The target, a MerR family DNA-binding transcriptional regulator from Chloroflexota: MMTTREQTACITITVAARRTGLSPSTVRRYIRLGLVSEVLTEADLAELRRIRRLTDLGVNLAGVEIILHMRRQIESLREEVARLERLVASSTLLEVPETWLRPLLSDRGDIE

The starting design, an 80-residue minibinder: SRLERLGITLDTAKELLRQFAADGLIEADESDIRKAESVKIVRDPSGREHVALIAKDEDGEPWVQAAAPLDKVIEKHRAQ

Backbone model:
Amino acid sequence: MMTTREQTACITITVAARRTGLSPSTVRRYIRLGLVSEVLTEADLAELRRIRRLTDLGVNLAGVEIILHMRRQIESLREEVARLERLVASSTLLEVPETWLRPLLSDRGDIE
Amino acid sequence: SRLERLGITLDTAKELLRQFAADGLIEADESDIRKAESVKIVRDPSGREHVALIAKDEDGEPWVQAAAPLDKVIEKHRAQ
């Protein structure tokens, strides 16, 4: 069940704190540190939840910042791979037509 | 400012954002809207502009109390 077309709706700090189980002062601190956006959205709540999970595991905030940065880099690379895969699929054939392969794949035993 | 040229005062922005909250277009607590002391345009990380209600916390630091996309606010304001 996800009504999901408007996942960019703005969420206030009070609501975000309630939905993530963090205090409002903790949410403000994370905004001040640049870990989440000042204009909070569902993506920021997901980030707040990731921060909470990492701190529950004993990762300090310096470590959290590094992990979130690396996660964003991985996401950026995944988007680039997806873009390139679409380009390859739309520009050129990935398969060699059977007619090009037949001399190479055909019964080499015929040559014996 | 752009808000002044658009005729969007603090009181007008509060009312419009209350309407957006009632309609489910933003998720806001009324206390956050009520406490706002000023209004400005802010930009989110994707570059989209928002009308943001601002208030200071107990230490005097300004915070976004509520926000809504600028284009939606202009649209709603002009429809009224």

The site centres on the target's stretch from Cys10 to Val15, where a loop runs into a helix. The binder lays a loop along it, with Ile26 against target Cys10 and the backbone of Glu27 hydrogen-bonded to target Cys10 and Thr12. Binder Glu27 and Asp29 form salt bridges with target Arg19 and Arg18, respectively. The binder's strands cover the rest of the site, which includes target Arg28, Arg32, Glu38 and Val39. All structures and effects on binding described here are computed predictions, not measurements.

## Candidate 1: L25V

For the L25V variant, we'd expect stronger binding than for the starting design. Binder Leu25 sits in the loop and only grazes target Ala9, while valine grazes both Ala9 and Cys10. Such light contacts hardly explain the gain, though a β-branched side chain may help set the loop's shape. This candidate becomes the running best.

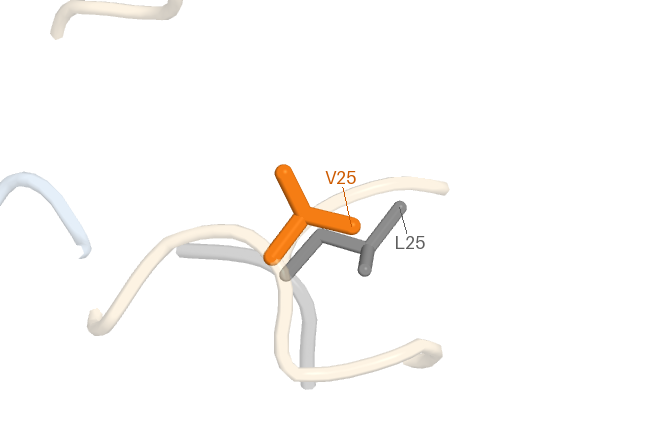
The binder's L25V substitution, with the old side chain gray and the new one orange; target residues are blue in close-ups, but none is near enough to be drawn here. Only one of the repeated predictions is pictured each time, with dashes for its possible hydrogen bonds; a bond that most other predictions lack is treated as absent in the text.

## Candidate 2: I26Y+W63R

After I26Y+W63R, the binder is predicted to hold the target far more loosely than the running best does. Binder Ile26 rests on target Cys10, and Trp63, in the binder's third strand, lies across target Ile13, Arg28, Ile31 and Arg32. The variant cannot be placed reliably, so its contacts are unknown. Tyrosine may crowd the loop, or arginine may be repelled by the target's arginines, but we cannot separate the two. Both are dropped.

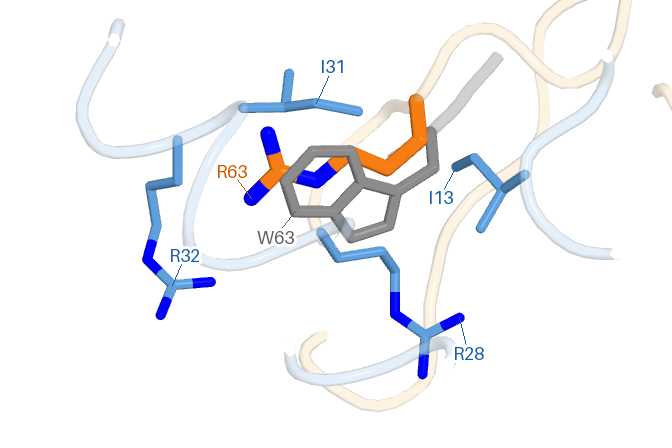
The binder's W63R substitution with target Ile13, Arg28, Ile31 and Arg32.

## Candidate 3: V25D

As a result of V25D, much of the predicted affinity is lost. Binder Val25 only brushes target Ala9 and Cys10, yet with aspartate no convincing complex emerges. Those contacts cannot account for so large an effect. Perhaps the loop needs a nonpolar residue here to hold its conformation. Valine stays.

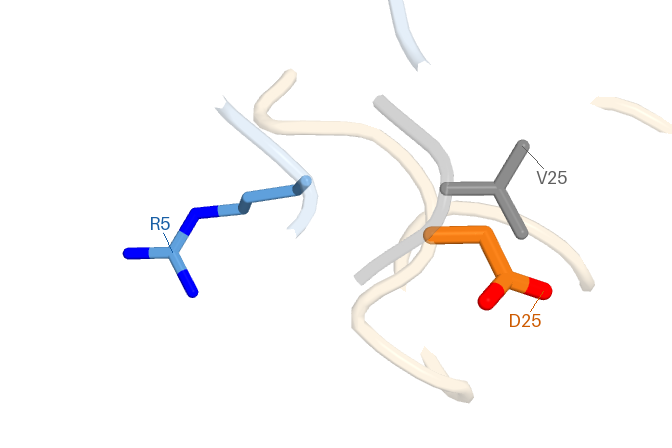
The binder's V25D substitution with target Arg5.

## Candidate 4: A28I+W63D

Swapped into the running best, A28I+W63D severely impairs modelled binding. Binder Ala28, in the loop, lies just within reach of target Thr12 and Val15, and the variant has no dependable docking to compare. Aspartate at binder position 63 might seem a match for target Arg28 and Arg32, but it is short and a poor strand former. Equally, isoleucine may be too bulky for the loop. Neither is kept.

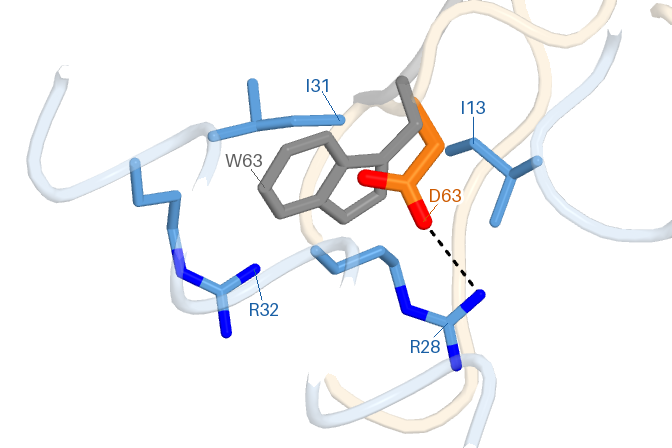
The binder's W63D substitution with target Ile13, Arg28, Ile31 and Arg32.

## Candidate 5: Q65Y

The prediction for Q65Y places it about level with the running best. Gln65, in the binder's third strand, scarcely reaches target Thr12. Tyrosine lies against target Ile13 and hydrogen-bonds to target Arg28, and the backbone of binder Gly24 picks up a hydrogen bond to target Arg5. The ring and hydroxyl look well suited to these partners, yet the added contacts bring no clear benefit, and the running best is unchanged.

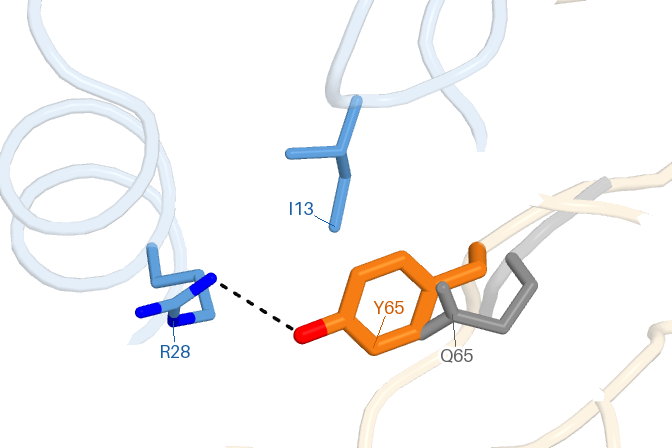
The binder's Q65Y substitution with target Ile13 and Arg28.

## Candidate 6: I26W+A66H

For I26W+A66H, we'd expect binding to be much weaker than the running best's. Both substitutions add bulk, one where binder Ile26 meets target Cys10, the other where binder Ala66, in the third strand, skims target Thr12. No trustworthy arrangement of the two chains results. Crowding at either position is plausible, and the pair is discarded.

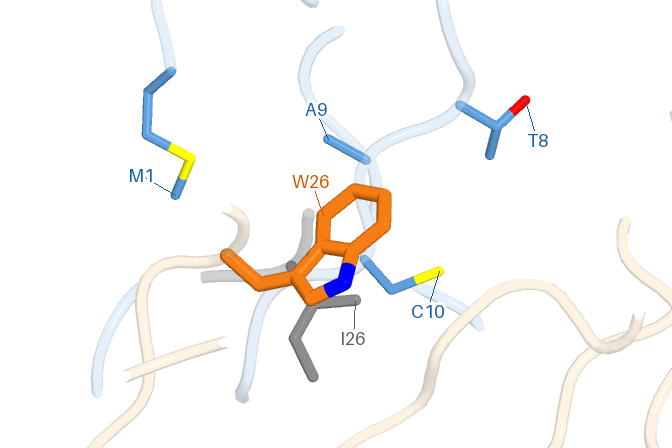
The binder's I26W substitution with target Met1, Thr8, Ala9 and Cys10.

## Candidate 7: S46K+V64A

After S46K+V64A, the modelled binder grips the target more loosely than the running best does. Binder loop position 46 makes no lasting target contact as serine or lysine. In the binder's third strand, Ala64 keeps valine's contact with target Glu38 and adds a backbone hydrogen bond to it. Binder Asp57 and Trp63 gain contacts with target Arg28 and Glu38, respectively, while binder Glu27 loses target Ile11.

The contacts do not clearly explain the decline. Alanine may support the strand less well, or lysine may be unwelcome near an arginine-rich site. Neither is carried forward.

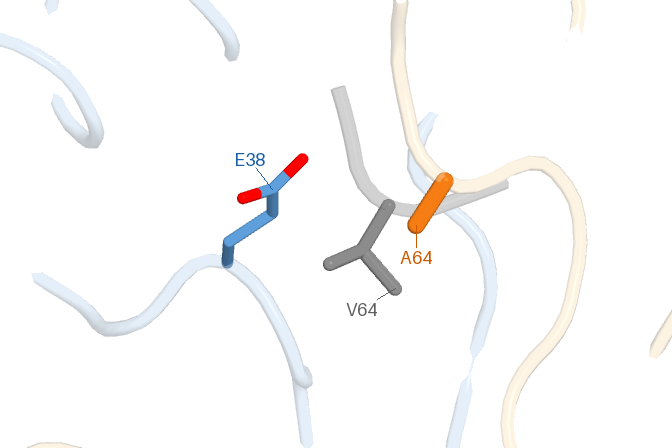
The binder's V64A substitution with target Glu38.

## Candidate 8: I26D

With I26D, predicted affinity is lost. The aspartate still touches target Cys10 and even hydrogen-bonds to its backbone, but neighbouring binder Glu27 comes away from target Ile11. The new bond probably does not repay the cost of partly burying a charge where a hydrophobic side chain sat. Isoleucine remains.

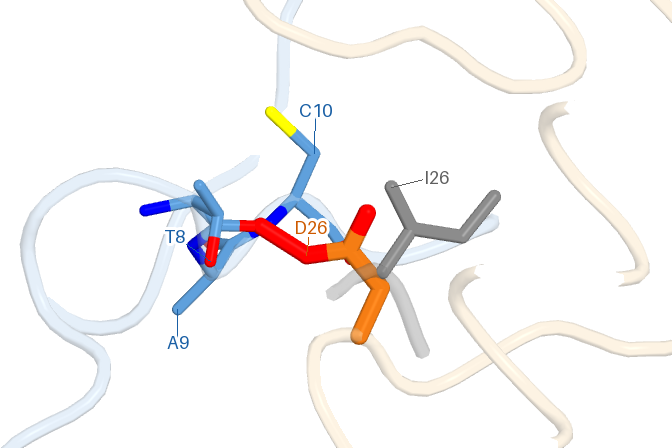
The binder's I26D substitution with target Thr8, Ala9 and Cys10.

## Candidate 9: A67G

Introduced into the running best, A67G is predicted to impair binding sharply. Ala67, in the binder's third strand, sits against target Val39, and with glycine the binder finds no well-defined position. Removing this methyl group likely costs both a snug hydrophobic contact and some rigidity in the strand. Alanine is retained.

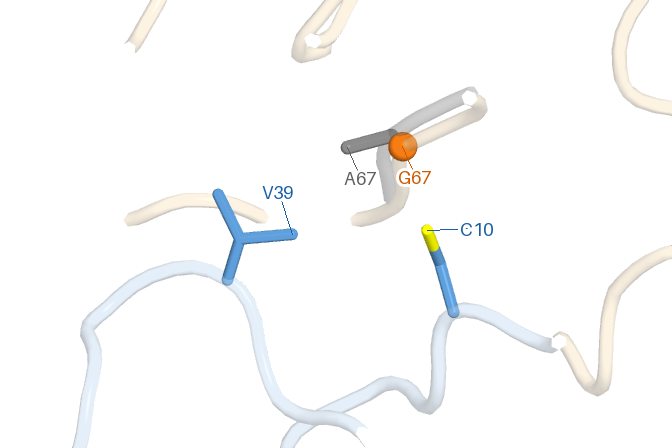
The binder's A67G substitution with target Cys10 and Val39.

## Candidate 10: D32E+V64A

The computed result for D32E+V64A puts it far below the running best. Asp32, in the binder's third helix, hydrogen-bonds to target Thr12 and Thr14, and binder Val64 leans on target Glu38. The variant's structure is too uncertain to read. Glutamate's extra methylene could carry the carboxylate past the threonines, but V64A was also part of an earlier weakened candidate, so the blame cannot be assigned. Both are left behind.

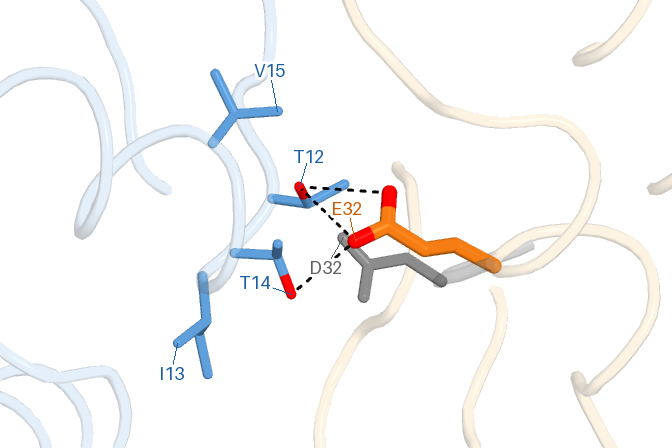
The binder's D32E substitution with target Thr12, Ile13, Thr14 and Val15.

## Candidate 11: V64K

For the V64K variant, we'd expect far weaker binding than for the running best. A lysine beside target Glu38 suggests a salt bridge, but no credible complex forms to show one. Together with the two candidates containing V64A, this hints that binder Val64 matters as a β-branched, hydrophobic support for its strand. It stays in place.

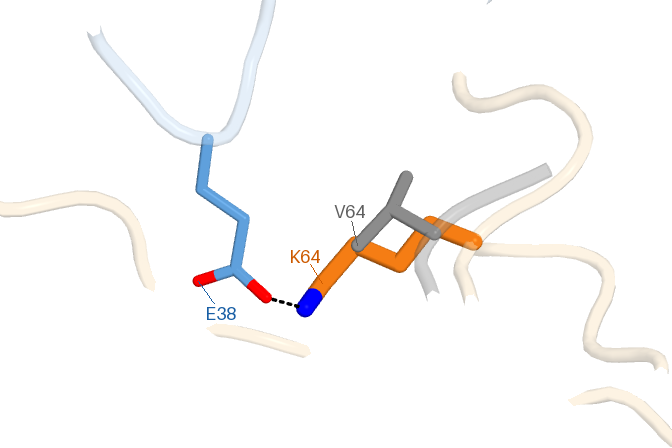
The binder's V64K substitution with target Glu38.

## Candidate 12: W63Q

After W63Q, the binder is predicted to hold the target much more tightly than the running best does. Tryptophan spreads over target Ile13, Arg28, Ile31 and Arg32, whereas glutamine rests only on Arg28. The new contacts appear elsewhere. Binder Asp32 hydrogen-bonds to the backbone of target Ile13 and settles against target Thr14, and binder Asp57 forms a salt bridge with target Arg32.

A slimmer, neutral side chain may let the surrounding surfaces seat more closely. The arginine and aspartate tried here were both charged, and each came with a second substitution. W63Q joins L25V in the running best.

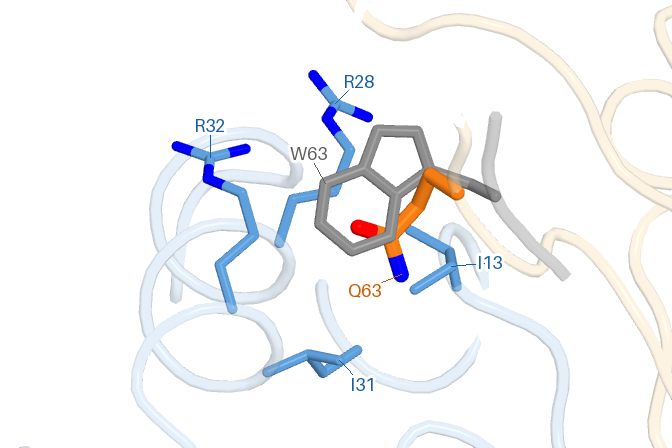
The binder's W63Q substitution with target Ile13, Arg28, Ile31 and Arg32.

## Candidate 13: E27L

As a result of E27L, predicted affinity is neither clearly gained nor lost. Leucine keeps the loop's backbone hydrogen bonds to target Cys10 and Thr12 and its contact with Ile11, but gives up target Val15 and the salt bridge to Arg19. Binder Gln63 now reaches target Ile13, while binder Asp32 loses its bond to that residue's backbone. The original glutamate also lies near target Glu42, so relief from repulsion may offset the lost attraction. The running best keeps Glu27.

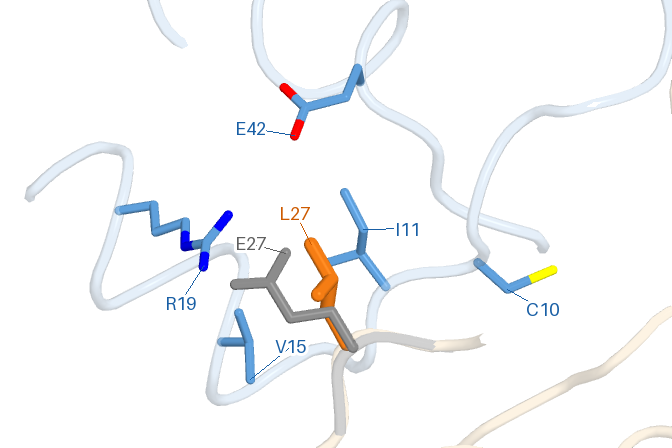
The binder's E27L substitution with target Cys10, Ile11, Val15, Arg19 and Glu42.

## Candidate 14: Q65Y+A66G

Swapped into the running best, Q65Y+A66G boosts predicted binding. Where binder Gln65 only brushes target Thr12 and Ile13, Tyr65 makes a backbone-to-backbone hydrogen bond with Ile13 and lies against both Ile13 and target Arg28. Binder Gly66 skims target Thr12 as alanine did, and binder Asp44 gains a contact with target Val39.

Q65Y alone made little difference earlier, so glycine may give the strand the freedom to pair with the target. That earlier binder still carried Trp63, however, so Gln63 could also be what makes tyrosine useful. Both substitutions enter the running best.

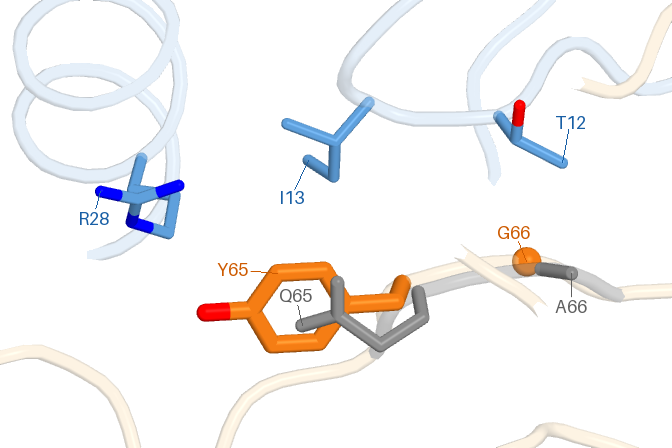
The binder's Q65Y+A66G substitutions with target Thr12, Ile13 and Arg28.

## Candidate 15: P45E

Modelling of P45E places it roughly level with the running best. Binder Pro45, in a loop, rests on target Arg5 and Ser37. Glutamate only grazes Ser37, and binder Asp44 slips off target Val39. These contacts apparently contribute little, but with nothing gained, proline stays.

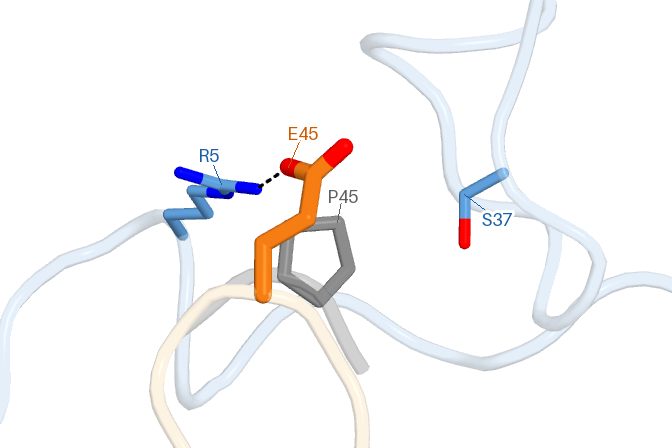
The binder's P45E substitution with target Arg5 and Ser37.

## Candidate 16: Q63W

For Q63W, which restores the starting residue, we'd expect weaker binding than the running best's. Binder Gln63 by now both touches target Arg28 and hydrogen-bonds to its backbone. Tryptophan covers target Arg28, Ile31 and Arg32 but lacks that bond. Binder Asp59 also loses a salt bridge to target Arg32, and binder Tyr65 trades its packing against target Arg28 for a hydrogen bond. Again the indole seems to obstruct polar contacts around these arginines, and glutamine is kept.

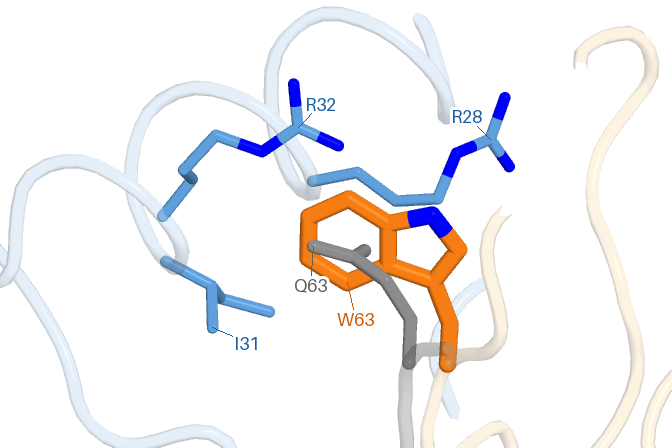
The binder's Q63W substitution with target Arg28, Ile31 and Arg32.

## Candidate 17: E27I

After E27I, the binder is expected to hold on about as tightly as the running best does. Isoleucine preserves the backbone hydrogen bonds to target Cys10 and Thr12 and the contacts with target Ile11 and Val15. Like leucine, it sheds both the salt bridge to target Arg19 and the like charge near target Glu42, which suggests that the backbone does most of the work here. The substitution is not adopted.

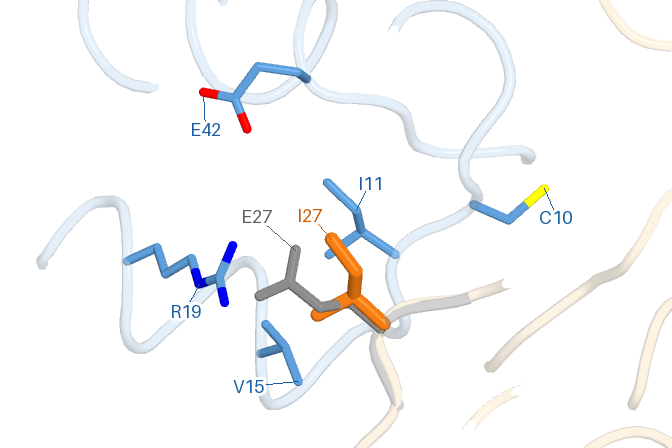
The binder's E27I substitution with target Cys10, Ile11, Val15, Arg19 and Glu42.

## What the target wants from a binder

The best design overall is candidate 14, which carries L25V+W63Q+Q65Y+A66G. It is predicted to bind far better than the starting design, and its interface is modelled with confidence.

Its sequence: SRLERLGITLDTAKELLRQFAADGVIEADESDIRKAESVKIVRDPSGREHVALIAKDEDGEPQVYGAAPLDKVIEKHRAQ

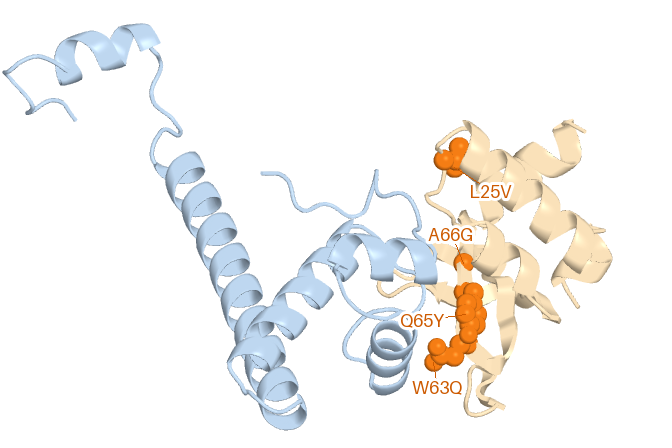
The whole final complex, with the target pale blue, the binder pale orange and the side chains that differ from the start as orange spheres.

The predictions favor a binder that pairs its backbone with target Cys10, Thr12 and Ile13, here through binder positions 27 and 65. In the binder's loop, they prefer the β-branched hydrophobic residues Val25 and Ile26, while position 27 accepts glutamate, leucine or isoleucine. Binder Asp32 supplies hydrogen bonds around target Thr12 to Thr14, though it was never changed alone. Against target Glu38 and Val39, the compact nonpolar side chains of binder Val64 and Ala67 are favored.

Facing target Arg28 and Arg32, the models prefer neutral, polar glutamine to tryptophan at binder position 63, and they favor the binder's Tyr65 and Gly66 as a pair. Binder Asp57, Glu58 and Asp59 form salt bridges with those arginines, although their importance is untested.

The predictions argue against aspartate at binder position 25 or 26, lysine at 64 and glycine at 67. Added bulk at binder positions 26, 28, 32 and 66, a charge at 63, alanine at 64 and lysine at 46 are also suspect, but were seen only in paired substitutions.